# Exploring a nanobody interface on a cyclic nucleotide-binding domain protein

Our target is a cyclic nucleotide-binding domain-containing protein from the FCB group of bacteria, and the starting binder is a 114-residue nanobody.

Target sequence: MFQRLLPRRSLEILKICRPRSFSDREVLFEFGHKSTEMHILLSGALGVNATDGTRIAELFPITSVGEMGVIAGEPRTATVVAHNRASVFDLSKIKLEVLLKKYPDIGFLIYRNVIGLLSERLNNTN

Starting nanobody: QVQLQESGGGLVQAGGSLRLSCAASGSISSDAIVGWYRQAPGKQREFVAISYRGESLYAGSVKGRFTISRDNAKNTVYLQMNSLEPEDTAVYYCNVIQSNAAYWGQGTQVTVSA

Predicted complex (target, then binder):
Amino acid sequence: MFQRLLPRRSLEILKICRPRSFSDREVLFEFGHKSTEMHILLSGALGVNATDGTRIAELFPITSVGEMGVIAGEPRTATVVAHNRASVFDLSKIKLEVLLKKYPDIGFLIYRNVIGLLSERLNNTN
Amino acid sequence: QVQLQESGGGLVQAGGSLRLSCAASGSISSDAIVGWYRQAPGKQREFVAISYRGESLYAGSVKGRFTISRDNAKNTVYLQMNSLEPEDTAVYYCNVIQSNAAYWGQGTQVTVSA
Repeated sequence: MFQRLLPRRSLEILKICRPRSFSDREVLFEFGHKSTEMHILLSGALGVNATDGTRIAELFPITSVGEMGVIAGEPRTATVVAHNRASVFDLSKIKLEVLLKKYPDIGFLIYRNVIGLLSERLNNTN
Repeated sequence: QVQLQESGGGLVQAGGSLRLSCAASGSISSDAIVGWYRQAPGKQREFVAISYRGESLYAGSVKGRFTISRDNAKNTVYLQMNSLEPEDTAVYYCNVIQSNAAYWGQGTQVTVSA
């Protein structure tokens, strides 16, 4: 993620992030809830669960989660739960929107990543 | 795996200076993102300074007074804090993000008396 940005752009994202920790089994966010922030997973692991509790993915550092709902303005599409103690950077929707007005190139890279993930998921469901 | 240990905190009078050190048990990549955060009692941990590939950014409240630096040969990150104010009182944490992992130190207390 950061390696595809100029160093200044990476620093601008990190500047508006807030460090946060989650205990084992603590819920980061639930399916259907309003998307008010995204997270960057720094340590630990996250489980992505369907509405019936089925594990559909596991995320490992370093990666983003929750960015699609924040950027697209849509509710959470899954429930995300910490496995072990997880450390993240939180990035609020409001602060991200301010940043994207200043640096639209960050938005383009986030959208490209989301499109890539959706394409991968569609191919895997065939 | 890298372990981080902060040092150099302590009690200082307003207007004074401190230099925090963050020693890593392993190699810190030249491509690592290094940073300092702080947490005052009853507040959330907040950004102070970060550096990446020769660029640095600072929180507005510390810009011009604090300088982040690193010595790759010593695997050490520094925070030079000048013109300290009582509002700078907090536990200061070092952060290193490299490869597929991020590391935090345990923190060092900085107390600035009026």

Residues are numbered sequentially along each chain, without an antibody numbering scheme. All structures and effects here come from comparing computed models, not from measurements.

The nanobody sits across a helical stretch of the target and the neighboring strands. Its I33 in CDR1, I50, Y52, R53 and L57 in CDR2, and framework F47 cover the helical part, between target F2 and K15. Framework Y37, R45 and W104, with I97 and A102 from CDR3, meet a patch formed by target P19, L42 and F89. Framework Q44 hydrogen-bonds to target R18.

Each mutant is built on the current lead and compared with it, beginning with this design.

## 1. What happens with S51→Y and N100→W?

Both mutations put large aromatic rings at lightly engaged positions. S51 in CDR2 grazes target L11, and N100 in CDR3 brushes the target's loop residues P61 and I62.

Result: The pair is predicted to be harmful and is dropped. The mutant has no reliable docked position. Either ring may be too bulky for its surroundings.

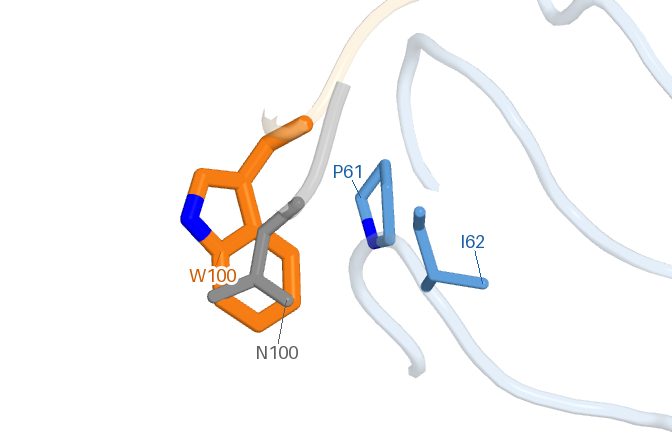
N100→W beside target P61 and I62, with the old side chain in gray, the new one in orange and target residues in blue. Throughout, dashed lines are the polar contacts of just the one model drawn; the discussion ignores those that don't recur across predictions.

## 2. How do N100→S and A102→L fare?

In CDR3, N100 shrinks near target P61 and I62, while A102, which rests against target L42, grows.

Result: This mutant is also predicted to be harmful, and its placement is uncertain. Leucine may need more room than the alanine site offers.

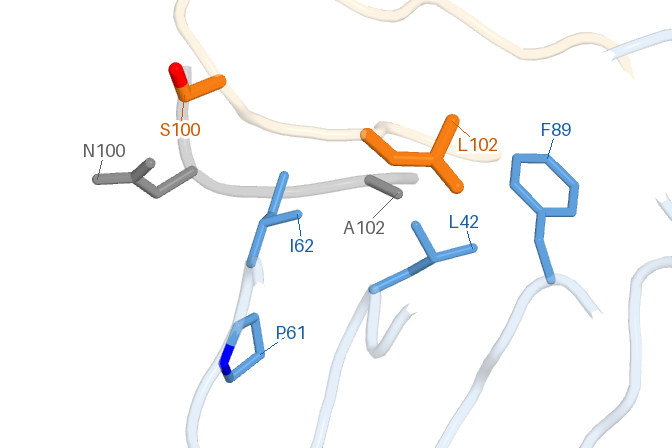
A102→L and N100→S with target L42, P61, I62 and F89.

## 3. What about L57→F with N100→G?

L57 in CDR2 lies along target R8, L11, E12 and K15. It becomes aromatic, while N100 gives up its side chain near target P61 and I62.

Result: The predicted effect is harmful, with no convincing complex. A rigid ring may fit poorly against the helix, or glycine may loosen CDR3.

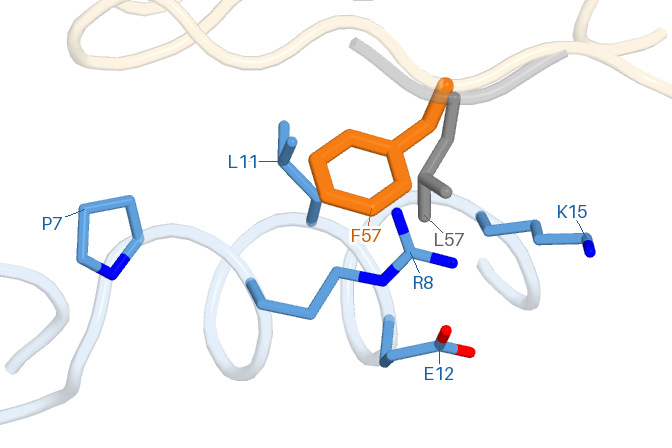
L57→F overlaid on the starting pose, with target R8, L11, E12 and K15.

## 4. What do S56→G and I97→T do?

S56 in CDR2 only skims target R8 and L11. I97 in CDR3 presses against target F89.

Result: Together they are predicted to be harmful, so the starting design stays. No clear binding mode emerges. Threonine keeps isoleucine's branching but is smaller and polar, which plausibly suits a phenylalanine neighbor less well.

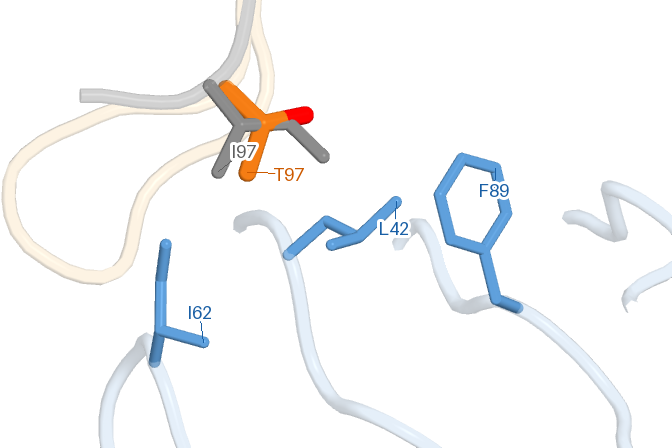
I97→T overlaid on the starting pose, with target L42, I62 and F89.

## 5. How does L57→G combine with N100→S?

L57 loses the side chain that spans target R8, L11, E12 and K15. N100, at the edge of target P61 and I62, becomes serine.

Result: The combination is predicted to be helpful and becomes the current lead, with both mutations carried forward. G57 just reaches target L11 and K15, S100 stays lightly engaged with the same loop, and the nanobody's Y52 loses its packing against target L11. Contacts don't explain the gain, and neither mutation can claim it alone.

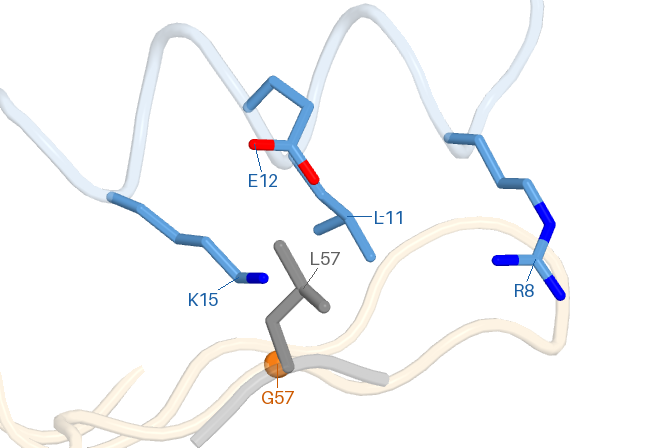
L57→G with target R8, L11, E12 and K15.

## 6. What follows from I33→V and N95→G?

I33 in CDR1 nestles against target F2 and L14. N95, at the base of CDR3, has only a glancing contact with target F89.

Result: These mutations are predicted to be harmful, leaving the docking unresolved. Valine may fall short of the hydrophobic pair, or glycine may unsettle the base of the loop.

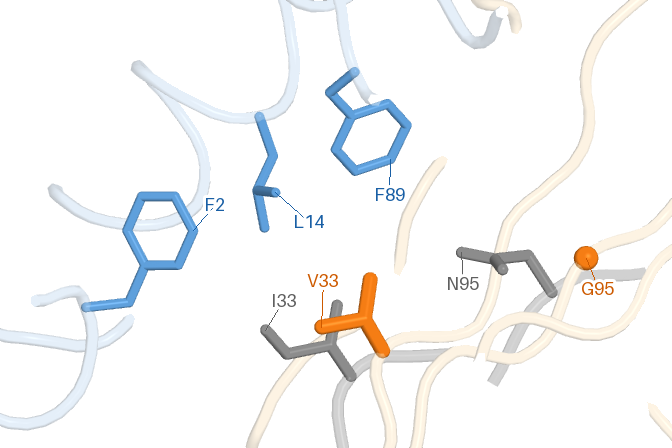
I33→V and N95→G with target F2, L14 and F89.

## 7. What is the effect of E55→Y and A102→V?

In the current lead, E55 in CDR2 lies against target P7 and L11. A102 contacts target L42 and shares a backbone-to-backbone hydrogen bond with it.

Result: This mutant is predicted to be very harmful, and no dependable pose is found. Backbone pairing requires a close approach, which valine here and leucine in mutant 2 could both obstruct. The tyrosine may contribute too.

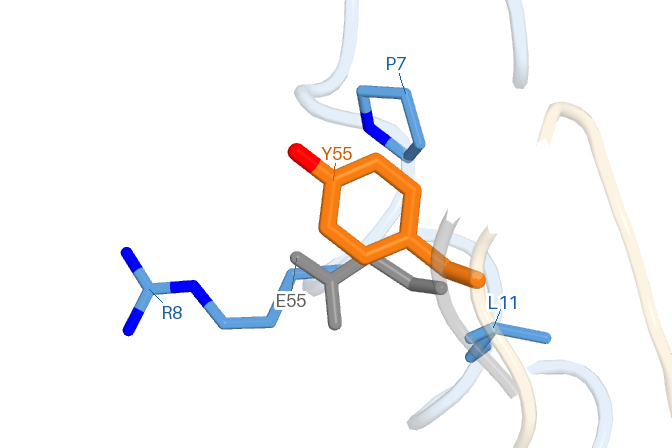
E55→Y with target P7, R8 and L11.

## 8. Where do Y58→D and S100→R take the design?

Two marginal positions gain charges. Y58 in CDR2 brushes target K15, and S100 brushes target P61 and I62.

Result: The pair is predicted to be harmless, with no real gain, so the lead stands. D58 still only grazes K15 despite their opposite charges, and R100 adds a faint touch on target L42. Both probably face mostly solvent.

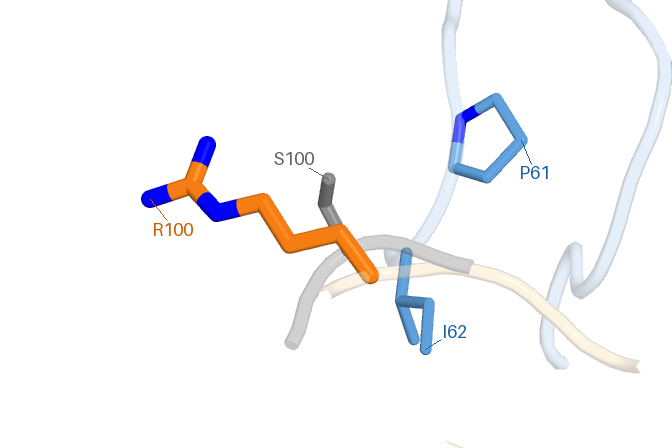
S100→R with target P61 and I62.

## 9. What happens with Y52→T and I97→Q?

Y52 in CDR2 covers target P7 and S10, while I97 leans on target F89. Both become polar, nonaromatic residues.

Result: The prediction is strongly harmful, with no settled position on the target. Losing nonpolar surface on both the helical and strand sides is a likely cause.

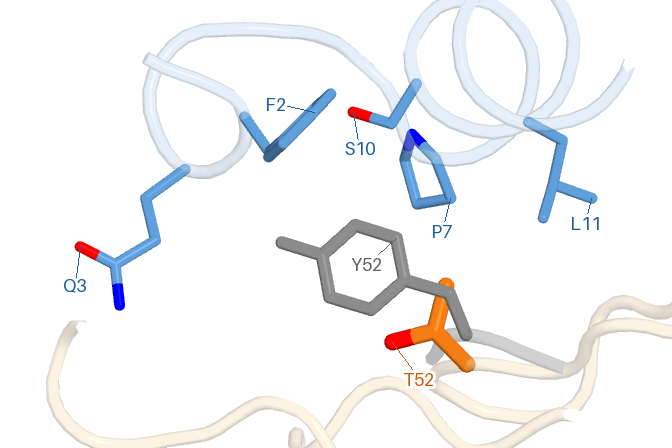
Y52→T overlaid on the lead's pose, with target F2, P7, S10 and L11.

## 10. How do I50→R and E55→L fare?

I50 in CDR2 sits against target L11 and L14, and E55 against target P7 and L11. One position gains a charge as the other loses one.

Result: The exchange is predicted to be very harmful, and the model cannot place the mutant with confidence. Burying a long, charged arginine against leucines would be costly, although E55→L may share the blame.

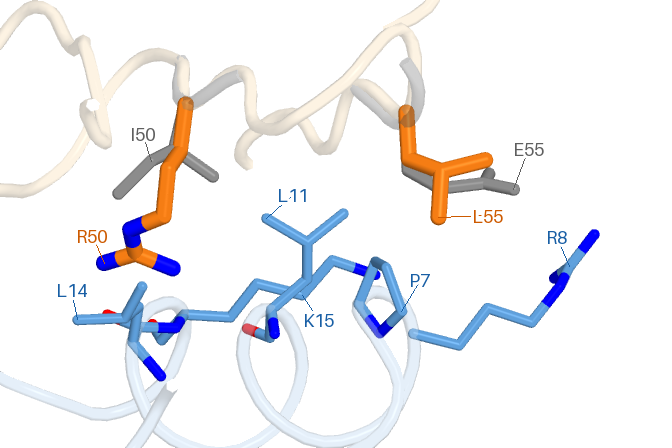
I50→R and E55→L overlaid on the lead's pose, with target P7, L11 and L14.

## 11. What about I33→M with Y52→W?

I33, against target F2 and L14, becomes longer and unbranched. Y52, against target P7 and S10, takes a larger ring.

Result: A strongly harmful effect is predicted, with no trustworthy complex. Both replacements are hydrophobic, which suggests that shape matters here as well as greasiness.

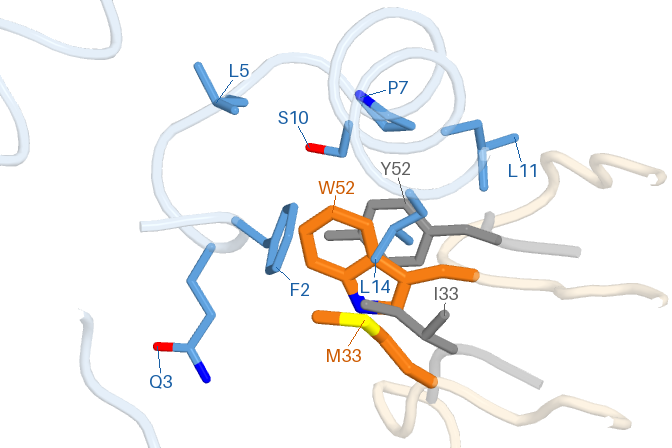
Y52→W and I33→M with target F2, P7, S10 and L14.

## 12. What do I33→S and S100→Y do?

A small hydroxyl-bearing side chain replaces I33 beside target F2 and L14. A ring replaces S100 at the fringe of target P61 and I62.

Result: This pair is predicted to be very harmful, and its docking is unclear. Serine would leave the hydrophobic patch poorly covered. Position 100 accepts arginine in mutant 8, making I33→S the likelier culprit, though a rigid ring could behave differently.

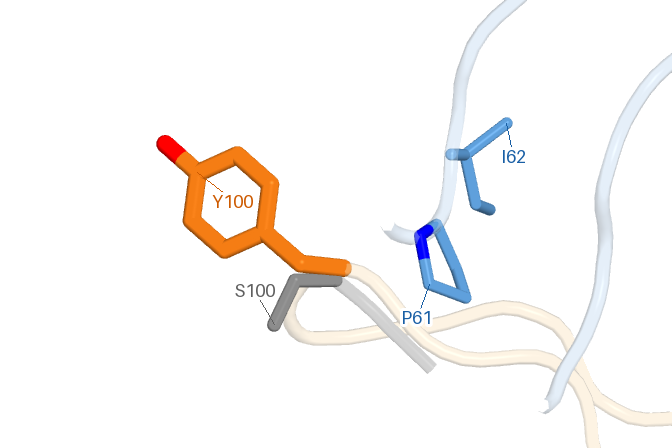
S100→Y with target P61 and I62.

## 13. How does E55→R combine with S56→F?

E55, next to target P7 and L11, reverses its charge. Its CDR2 neighbor S56, in light contact with target L11, becomes aromatic.

Result: The mutant is predicted to be very harmful and finds no dependable placement. Arginine could be repelled by nearby target R8, but tyrosine and leucine at 55 also appear in harmful mutants, so a broader constraint on loop shape may be involved.

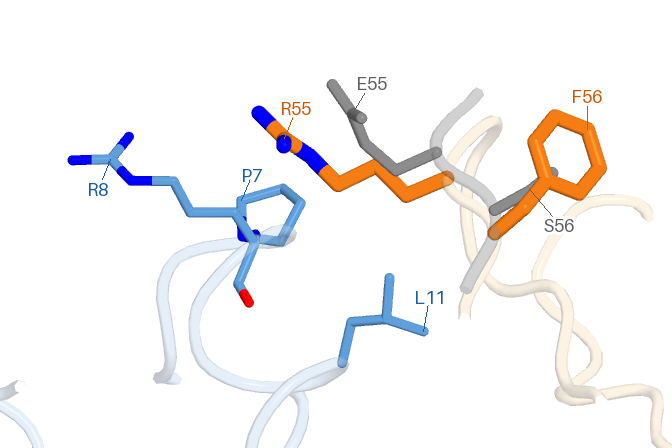
E55→R and S56→F with target P7, R8 and L11.

## 14. What follows from I50→A and G57→I?

I50 shrinks where it meets target L11 and L14. G57, scarcely in contact with target L11 and K15, gains a branched hydrophobic side chain.

Result: The pair is predicted to be very helpful, and both mutations enter the new current lead. A50 only grazes target L11, while I57 settles against target L11, E12 and K15. Elsewhere, the nanobody's Y52 regains target L11 and its I97 reaches target L14.

Less bulk at 50 may let the helix seat more closely, with I57 supporting it from the side. That could also explain why removing bulk at 57 helps in mutant 5, where I50 is still present. Neither mutation is tested alone.

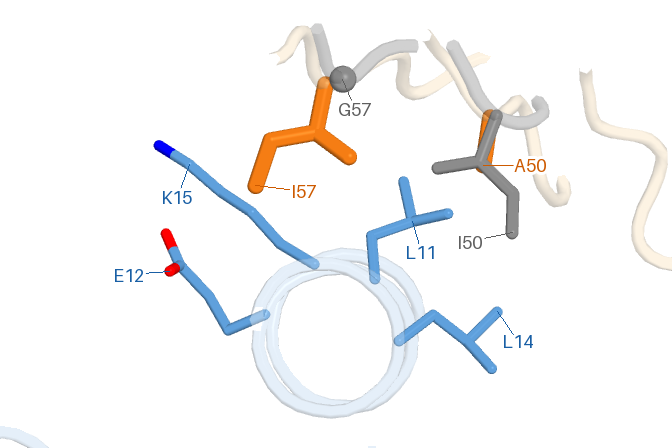
G57→I and I50→A with target L11, E12, L14 and K15.

## 15. What is the effect of Y52→W and S99→H?

Y52 now spans target P7, S10 and L11. S99 in CDR3 lightly touches target Q3 and I62.

Result: These mutations are predicted to be very harmful. W52 keeps the same partners, but H99 makes no consistent contact. The nanobody also loses I33's packing with target F2, I97's with target L14, and W104's hydrogen bond to target S87. Such scattered losses suggest that a larger side chain shifts the whole nanobody.

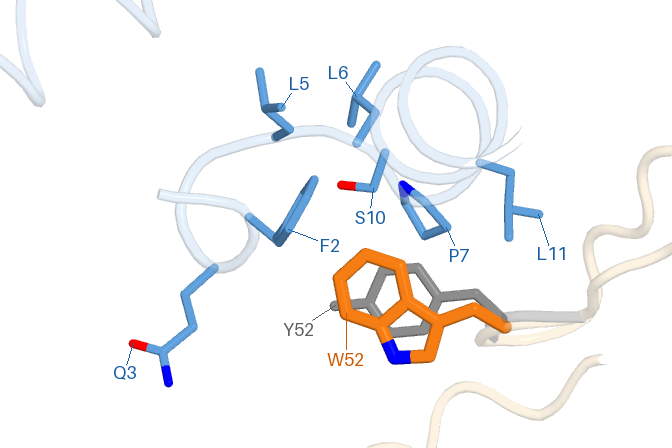
Y52→W with target F2, P7, S10 and L11.

## 16. Where do A50→R and Q98→N take the design?

A50, just within reach of target L11, becomes long and charged. Q98 in CDR3, which skims target I62, is shortened by one carbon.

Result: The change is predicted to be very harmful, with no credible docking. As in mutant 10, arginine at 50 is the natural suspect, since it brings bulk and charge to a nonpolar surface.

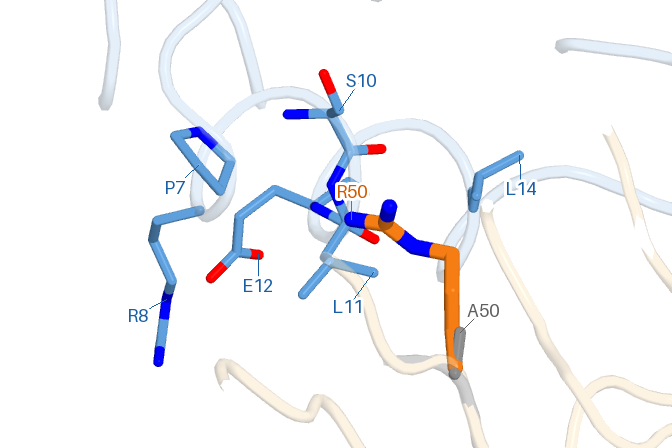
A50→R overlaid on the lead's pose, with target L11 and L14.

## 17. How do R53→E and I57→L fare?

R53 in CDR2, resting on target P7, flips its charge. I57, against target L11, E12 and K15, changes its branching.

Result: The pair is predicted to be harmless but no better, so it is not kept. E53 still meets target P7, and L57 keeps isoleucine's partners. L57 and E55 both pick up target R8, while I33 loses target F2. With A50 in place, either aliphatic shape seems workable at 57.

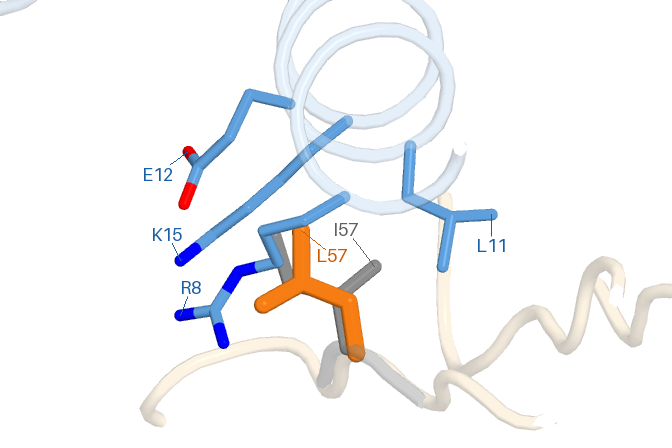
I57→L with target R8, L11, E12 and K15.

## 18. What about Y52→L with E55→N?

Y52 gives up its ring beside target P7, S10 and L11. E55, which contacts target P7 in this lead, becomes shorter and neutral.

Result: A harmful effect is predicted. L52 holds on to target P7 and L11 but loses S10, while N55 retains P7. Leucine may cover the helix less well than tyrosine, though the change at 55 could matter too.

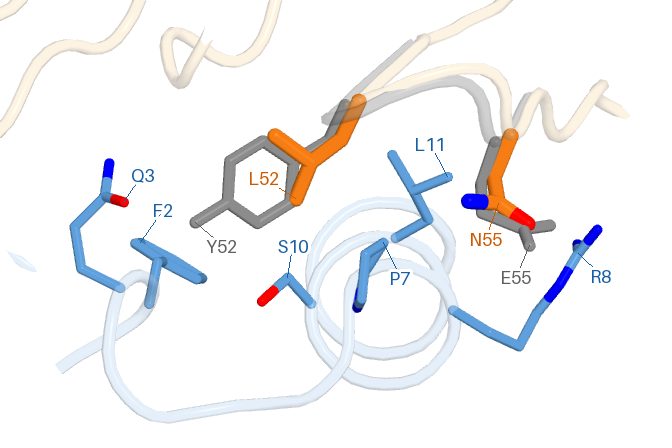
Y52→L and E55→N with target P7, R8, S10 and L11.

## 19. What happens with Y58→A and S100→T?

Y58 loses its ring at the edge of target K15. S100 gains a methyl group near target P61 and I62.

Result: This mutant is predicted to be harmless, about level with the current lead, which stays. Both new residues keep the same faint contacts, again suggesting peripheral positions.

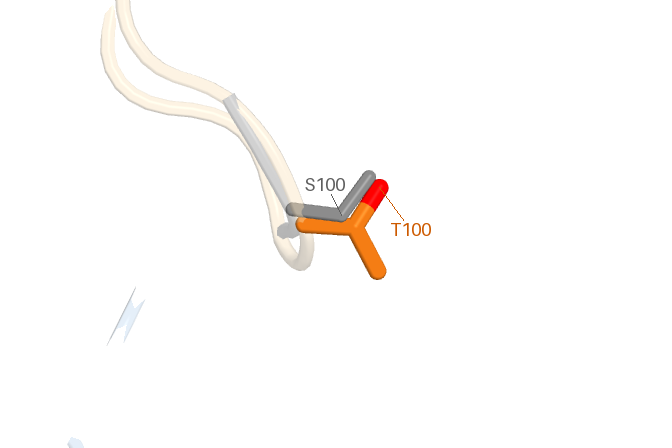
S100→T, with no target residue close enough to be drawn.

## What this target wants from a binder

The best design is mutant 14, carrying I50→A, L57→I and N100→S relative to the start. It is predicted to be a large improvement, although its modelled interface is only moderately confident.

Final nanobody: QVQLQESGGGLVQAGGSLRLSCAASGSISSDAIVGWYRQAPGKQREFVAASYRGESIYAGSVKGRFTISRDNAKNTVYLQMNSLEPEDTAVYYCNVIQSSAAYWGQGTQVTVSA

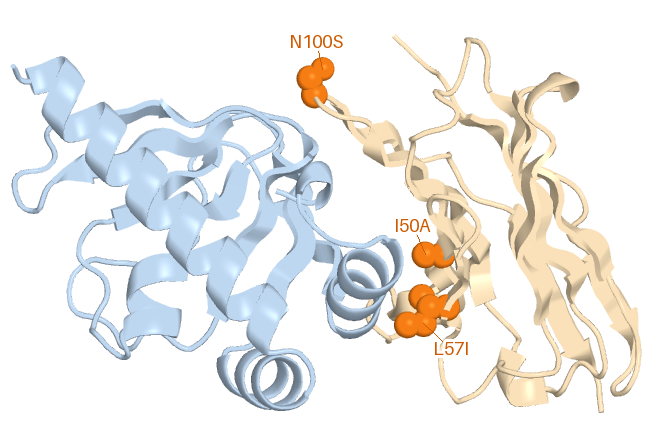
The final complex, with the target in pale blue, the nanobody in pale orange and side chains that differ from the start as orange spheres.

The predictions favor close, largely nonpolar coverage of the target's helical face. On the nanobody, that means isoleucine at 33 against target F2 and L14, tyrosine at 52 across target P7, S10 and L11, and small alanine at 50 paired with isoleucine or leucine at 57. E55 is worth keeping, since every mutant replacing it scores worse.

On the strand side, the models favor hydrophobic I97 between target L14 and F89, and a small A102 against target L42. The framework contacts are never mutated, but they persist in the final model: Y37 and W104 meet target P19 and F89, F47 meets target L14 and K15, and Q44 and W104 hydrogen-bond to target R18 and S87, respectively.

Nanobody positions 53, 58 and 100 appear more forgiving, even of charge. The predictions argue against arginine at 50, polar residues at 33 or 97, extra bulk at 102, replacements for Y52, and possibly large rings at 100. Because every mutant changes two residues, these preferences are inferences from pairs.